# Designing a minibinder against FAD synthetase 1

The target is chloroplastic FAD synthetase 1 (RIBF1) from Arabidopsis thaliana.

Target sequence: AEGLSPVAGGIVALGKFDALHIGHRELAIQAARIGTPYLLSFVGLAEVLGWKPRAPIVAKCDRKRVLSSWASYCGNIAPVEFEIEFASVRHLNPQQFVEKLSRELRVCGVVAGENYRFGYRASGDASELVRLCKDFGISAYIINSVMDKNQVSVNTEEEDSKSKERGQVSSTRVRHALAAGDVRYVTELLGRPHRVISRTRTQDLTSKRGRISLQTSSLLNLPPGNGVYKACSLIVGDKHPISCKVIVDTSNLYIETEEERFHNSDESQEFQLLGIEFG

Starting binder sequence: SPELRDLVQEYMELAEELRKLAKETGDELLKQAAEKISEAIDLLWRAYEIDGGDWELLDLVFEAMQLLDEAKRLIEQAVKT

The two are predicted to dock like this:
Amino acid sequence: AEGLSPVAGGIVALGKFDALHIGHRELAIQAARIGTPYLLSFVGLAEVLGWKPRAPIVAKCDRKRVLSSWASYCGNIAPVEFEIEFASVRHLNPQQFVEKLSRELRVCGVVAGENYRFGYRASGDASELVRLCKDFGISAYIINSVMDKNQVSVNTEEEDSKSKERGQVSSTRVRHALAAGDVRYVTELLGRPHRVISRTRTQDLTSKRGRISLQTSSLLNLPPGNGVYKACSLIVGDKHPISCKVIVDTSNLYIETEEERFHNSDESQEFQLLGIEFG
Amino acid sequence: SPELRDLVQEYMELAEELRKLAKETGDELLKQAAEKISEAIDLLWRAYEIDGGDWELLDLVFEAMQLLDEAKRLIEQAVKT
Repeated sequence: AEGLSPVAGGIVALGKFDALHIGHRELAIQAARIGTPYLLSFVGLAEVLGWKPRAPIVAKCDRKRVLSSWASYCGNIAPVEFEIEFASVRHLNPQQFVEKLSRELRVCGVVAGENYRFGYRASGDASELVRLCKDFGISAYIINSVMDKNQVSVNTEEEDSKSKERGQVSSTRVRHALAAGDVRYVTELLGRPHRVISRTRTQDLTSKRGRISLQTSSLLNLPPGNGVYKACSLIVGDKHPISCKVIVDTSNLYIETEEERFHNSDESQEFQLLGIEFG
Repeated sequence: SPELRDLVQEYMELAEELRKLAKETGDELLKQAAEKISEAIDLLWRAYEIDGGDWELLDLVFEAMQLLDEAKRLIEQAVKT
């Protein structure tokens, strides 16, 4: 009698949504043109592999803010992220996965990129997704990759042929651009300034000689590479962003600003979330 | 992750040592082990760098582990001869 999922009747974007970059945004936009947009994310891969989780590009606590910012592109409907434990689906073949989408999750349609792979041994591709969805009575829409128009490199000939995706916007490009400290390029790939979140001790929010010092171990997501970043914004609680300079080194992140005091409304809390936008 | 990057580096060094030893001794089993380790490294590097989904990453890693198991067996065989 019940069995309706949170995504029932919706249009679900399929993919790996680690960066929430402009390619991911395009999937959400196309889903929103068709119906109620959702992003289907798998969680728990690191646990399946027995690995320490990789630092995320977008902090978990910041994902909803990013998705909310897409409402203006999505007909004023922010896409909602629905999470599935990867361990529960890792063994499904492509047909079994589409059956789950149709019969258990009750989705009305799916949107996926042209390079999408799914199912056990990654045996399903975009064309098989379309075929299987037709068999199970759900709509499937394959979306062309968003191209990185800022690509100017001519030395890509020695790279692996099929996996390069010929200048596509990708999470790998975001990670490489971050490592290089190229925050302007990161902004173009993401469609927004990169925001790093720190879980910061309240006592550390007091400026000493015009500088706040944070350990990189307090960061919840991937910072840009070592360097000096002059056009940054500091976000403390609900307050207006504060212009700052940020210095990133291996162990520390230093924030320099004209303001000497950073009061939160509840100074009794031991830790607070601090946002740092680069660019 | 730091763990994956460090693991890949260790296997790269092992493969190079095996190649040097294979060249010095003429041992075909050590040469084959180095080749399988190098192939596994490529798969692990692709898993680290690829934008593919969770199933794709899992498949690459399991394939790499199979190659490393094969290399281990070749090394053990070479030591016994």

Every structure and binding outcome here is computed, and none is measured.

1. Does W45T+L58W favour binding or disfavour it? It is predicted to disfavour it slightly, so the starting design remains the parent sequence, the best so far. Binder L58 lies against target V48, L49, F86 and R90. Tryptophan also reaches target L45, but binder W55 loses its hydrogen bond to the target R90 backbone, perhaps through crowding. Binder position 45 makes no lasting contact with either side chain.

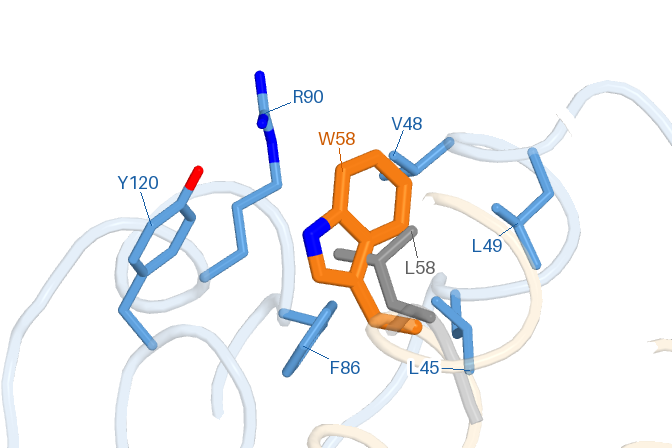
L58W beside target L45, V48, L49, F86, R90 and Y120, with the old side chain grey, the new one orange and the target blue. Dashes in these pictures mark polar contacts in a single prediction; the discussion ignores those that don't recur across predictions.

2. Is the D59W variant a better binder, a worse binder, or equivalent? A worse binder, by prediction, and it is dropped. On helix 3, binder D59 forms a salt bridge with target R121. Tryptophan still rests against that arginine but cannot pair with its charge, which probably explains the loss.

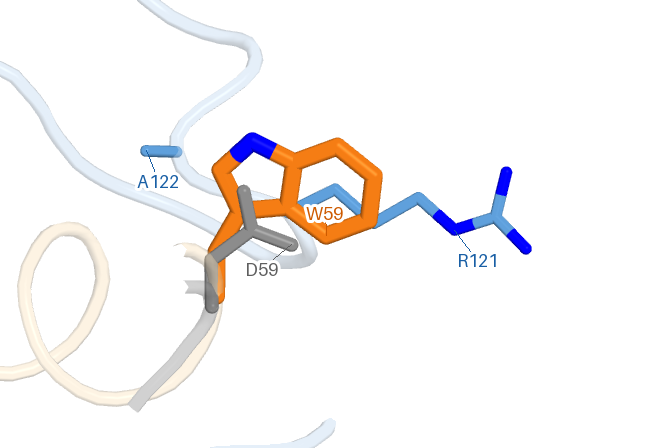
D59W beside target R121 and A122.

3. Gain, loss or no change from L7M+W45T? Essentially no predicted change, so the parent sequence stays. The methionine on helix 1 only grazes target W51, and binder position 45 stays out of contact. New interactions elsewhere, including a salt bridge from binder E63 to target R121, bring no net benefit.

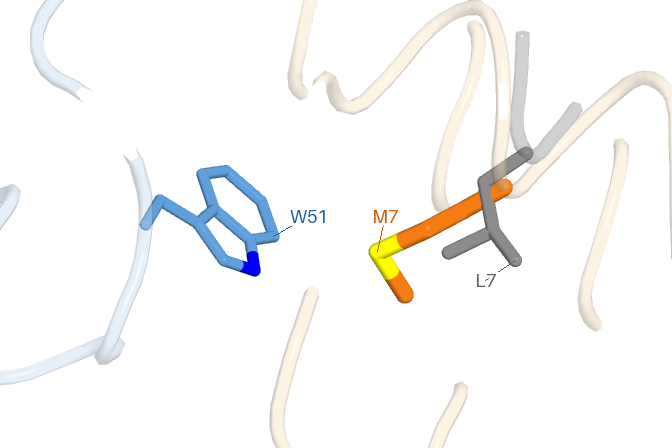
L7M beside target W51.

4. What would you expect from W45T alone? Expect slightly stronger binding; this variant becomes the parent sequence. Neither residue at this helix 2 position holds a target contact, so the effect may be indirect: binder S1 now meets target W51 and K52, and binder P2 forms a backbone hydrogen bond with that lysine. By comparison, L58W seems to have been harmful, and L7M may have cancelled a small gain.

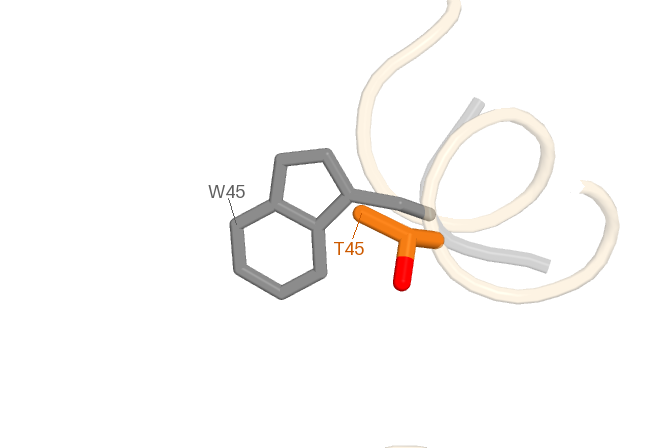
W45T, with no target residue near enough to draw.

5. Verdict on G53S? Neutral in the prediction, and not kept. Binder G53, in the loop before helix 3, only brushes target K16. Serine makes a hydrogen bond to the backbone of target R117, but this apparently adds too little to matter.

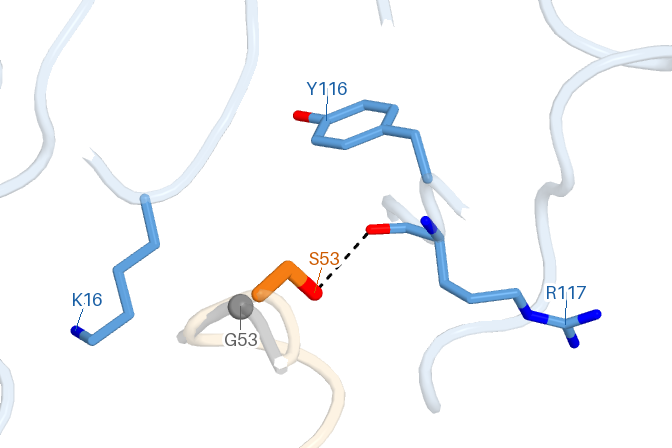
G53S beside target K16, Y116 and R117.

6. Does D51E favour binding or disfavour it? Neither, the prediction suggests, and the parent sequence stands. Binder loop residue D51 sits against target S170 and S171, near the like charge of target D18. Glutamate avoids that approach and adds hydrogen bonds to target T172. Contacts near the binder's N-terminus with target W51 and K52 are lost, possibly offsetting this.

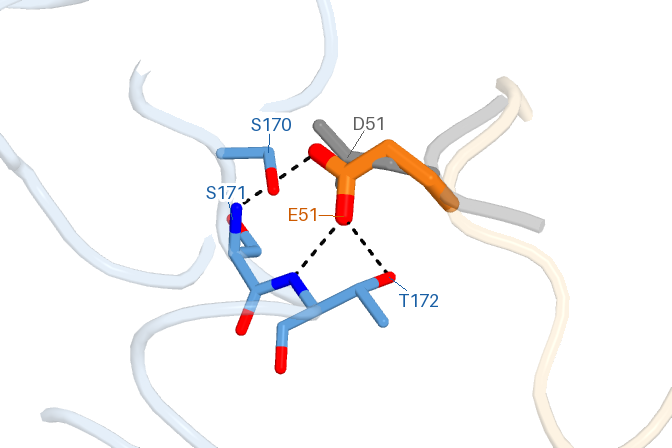
D51E beside target S170, S171 and T172.

7. Does V61I make a better binder, a worse one, or an equivalent one? Probably a worse one, as modelled, so valine stays. Both side chains on helix 3 meet target L49 and W51, while binder Y48 stops resting against target R54. The extra methyl group may shift an already snug fit.

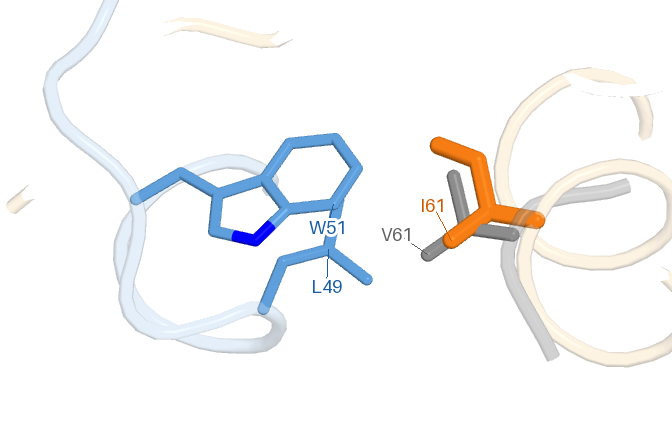
V61I beside target L49 and W51.

8. Gain, loss or no change from F62L? No appreciable change is predicted, and leucine is not adopted. Binder F62 on helix 3 leans on target R121, whereas leucine just skims target R90. The aromatic ring's contact therefore seems dispensable.

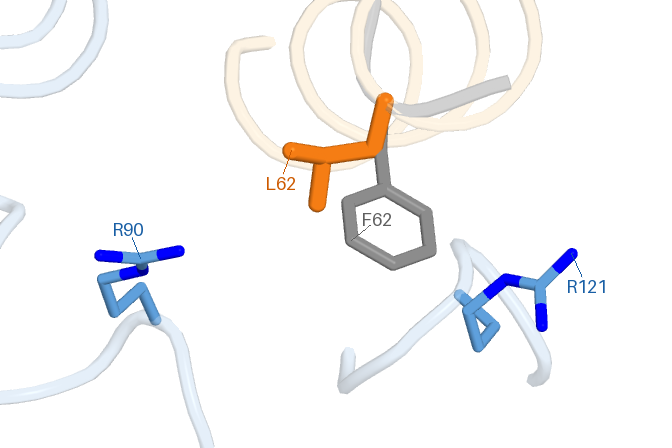
F62L beside target R90 and R121.

9. What would you expect if F62M were applied to the binder? Expect slightly stronger binding, and M62 joins T45 in the parent sequence. Methionine gives up the ring's contact with target R121 and finds no consistent partner in this model, so the contacts do not explain the improvement.

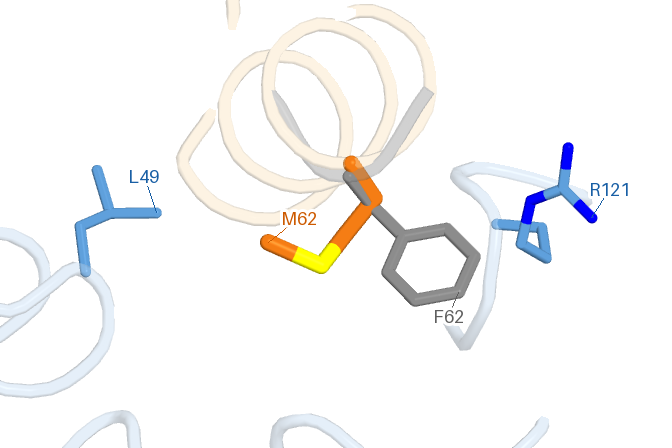
F62M near target L49 and R121.

10. Verdict on M62F+Q66E? Detrimental to predicted binding, and discarded. Neither helix 3 position has a stable target contact before or after. Elsewhere, binder E49 loses its hydrogen bond to target H176, and binder D51 sits less closely against target S170 and S171. Restoring phenylalanine should cost only a little, so Q66E probably adds an indirect penalty.

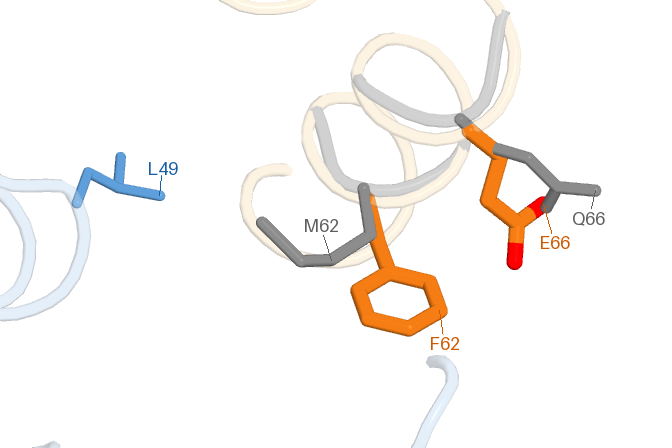
M62F+Q66E with target L49.

11. Does T45L+M62F favour binding or disfavour it? It slightly disfavours modelled binding, leaving the parent sequence unchanged. Binder position 45 still has no regular partner, and the restored phenylalanine only grazes target R90. Undoing F62M could account for a loss of this size, suggesting that leucine and threonine serve about equally at position 45.

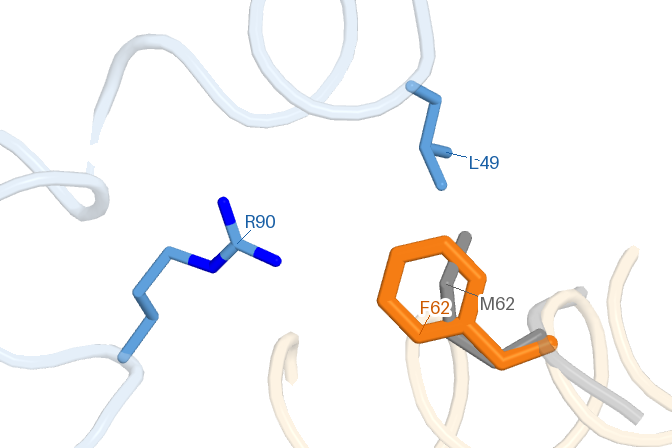
M62F near target L49 and R90.

12. Better binder, worse binder, or equivalent with D59E+M62F? A worse binder is predicted, and neither substitution is kept. Binder E59 preserves the salt bridge to target R121, against which the phenylalanine also settles, but binder E56 loses touch with target A122. The loss exceeds that expected from M62F alone, so the length of the acidic side chain probably matters as well as its charge.

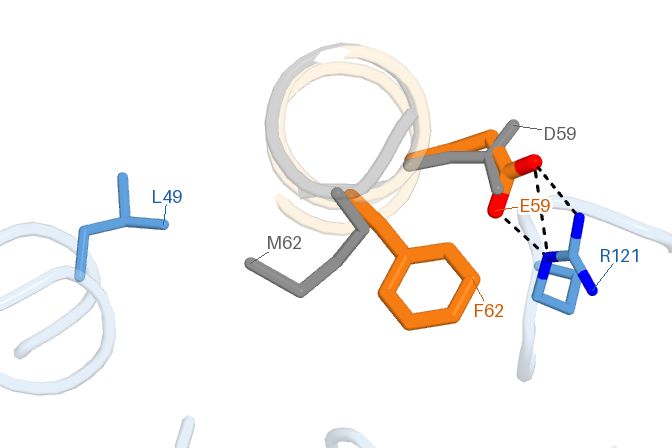
D59E+M62F beside target L49 and R121.

13. Gain, loss or no change from S1R+G53T? A predicted gain, and both enter the parent sequence. At the binder's N-terminus, serine's contacts with target W51 and K52 give way to glancing ones from arginine. Binder T53 hydrogen-bonds to the target R117 backbone, as S53 did, and also rests against target Y116. Threonine's extra methyl group may supply useful packing, although neither substitution is tried alone.

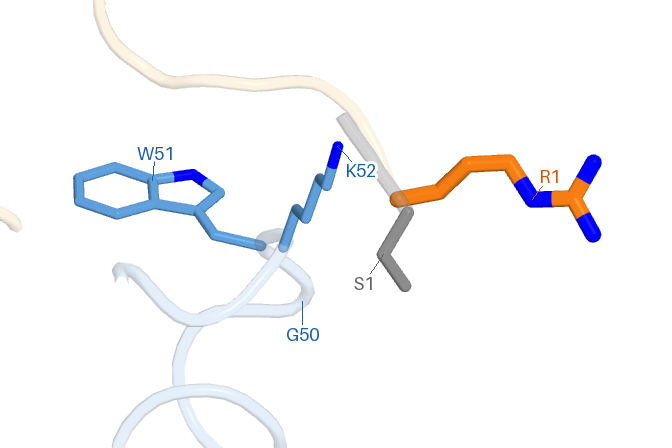
S1R beside target G50, W51 and K52.

14. What would you expect from applying E56D? Expect weaker binding, so glutamate stays. Binder E56, early in helix 3, touches target R117 and A122, while the shorter aspartate reaches only R117. Neighbouring binder W55 also loses contact with target F97 and hydrogen bonds to the backbones of target V89 and R90. Shortening this side chain may unsettle the tryptophan in its pocket.

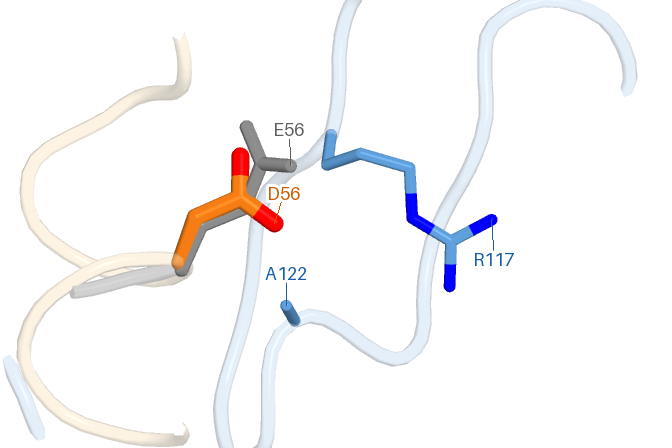
E56D beside target R117 and A122.

15. Verdict on R1S+T53G+M62E? Detrimental, as computed, and the parent sequence is retained. Binder S1 now lies against target R54, and glycine surrenders the threonine's contacts with target Y116 and R117. Binder P2, Y48 and W55 also lose hydrogen bonds. Binder E62 gains a salt bridge to target R90, which apparently cannot make up for reversing S1R+G53T.

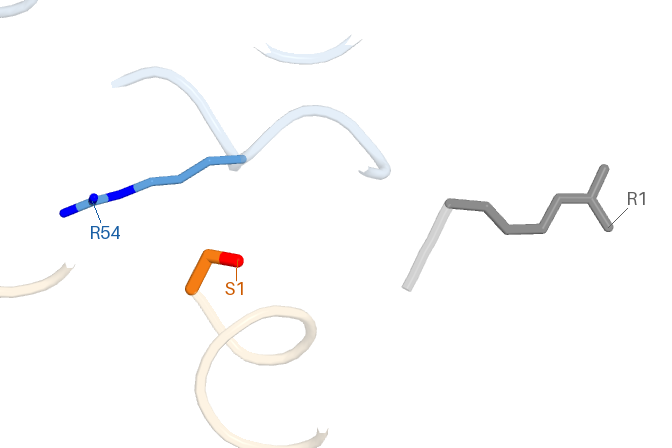
R1S near target R54, with the old binder laid onto the new pose.

16. Does R1K+E3S+L57I favour binding or disfavour it? It favours predicted binding, and all three are carried forward. Binder K1 forms a salt bridge with target E47 and settles against target G50 and W51, while E3S gives up a salt bridge to target K52. On helix 3, I57 keeps leucine's contact with target L45 and adds target K16. The new charge pair and packing may both help, but their contributions cannot be separated.

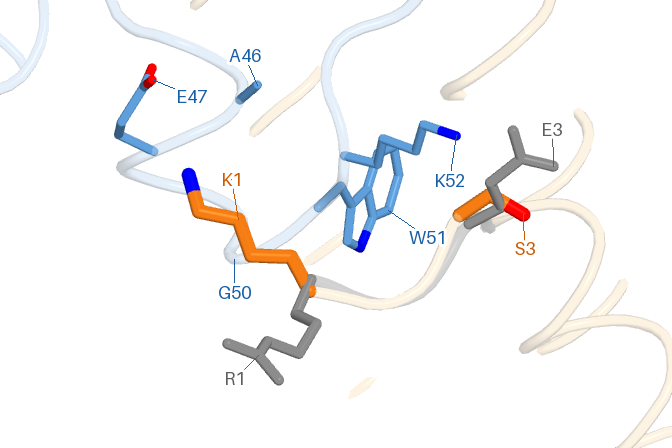
R1K+E3S beside target A46, E47, G50, W51 and K52.

17. Is K1R+R46Q+E63Q better, worse, or equivalent? Equivalent in predicted binding, so the parent sequence stands. Binder R1 stays against target G50 and W51 but lacks the salt bridge to target E47. Binder Q46 on helix 2 has no settled contact, and Q63 on helix 3 just brushes target R121. A new hydrogen bond from binder Y48 to target R54 may help balance the lost charge pair.

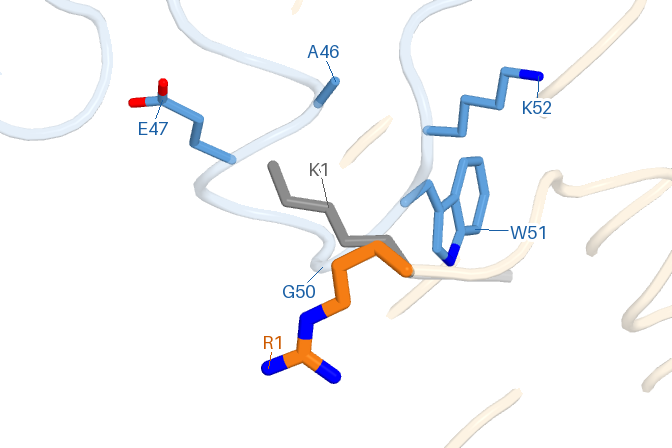
K1R beside target A46, E47, G50, W51 and K52.

The best design is variant 16, which carries S1K+E3S+W45T+G53T+L57I+F62M relative to the start. It is predicted to bind far better than the starting design, and its interface is modelled with confidence.

Final binder sequence: KPSLRDLVQEYMELAEELRKLAKETGDELLKQAAEKISEAIDLLTRAYEIDGTDWEILDLVMEAMQLLDEAKRLIEQAVKT

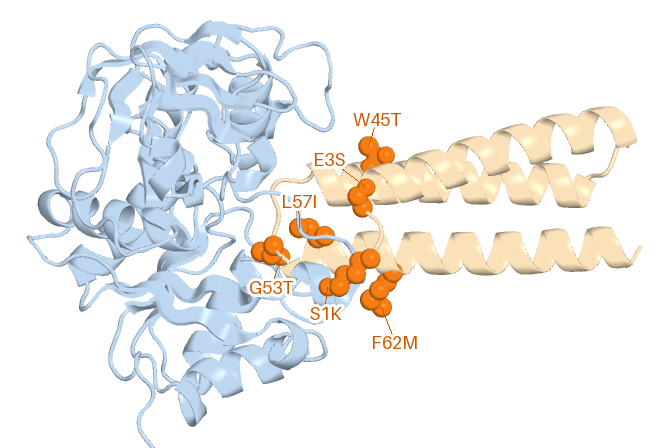
The final complex, with the target pale blue, the binder pale orange and the side chains that differ from the start as orange spheres.

The predictions favour an interface built on binder helix 3. Binder W55, never itself varied, fills a largely aromatic pocket that includes target F42, F86, F97 and F118. Medium-sized aliphatic residues at binder positions 57, 58 and 61 cover target L45, V48, L49 and W51. Acidic side chains meet the surrounding basic residues: binder D54 pairs with target K16, binder D59 pairs with target R121, and binder E56 lies against target R117. Length appears to matter, with glutamate preferred at 56 and aspartate at 59. At binder position 62, methionine has a slight edge over phenylalanine.

Around this core, the favoured design places binder T53 against target Y116 and R117, and binder K1 beside target E47, though each arrives with other substitutions. Binder P2, Y48, E49 and D51 supply hydrogen bonds to target K52, R54, S171, T172 and H176. Away from the contacts, threonine is slightly preferred to tryptophan at binder position 45.

The predictions argue against tryptophan at binder position 59 and a shorter acid at 56, and probably against extra bulk at 58 or 61 and glutamate at 59 or 66. They also give little reason to pursue an added hydrogen bond or salt bridge for its own sake, since several variants gain one without improving.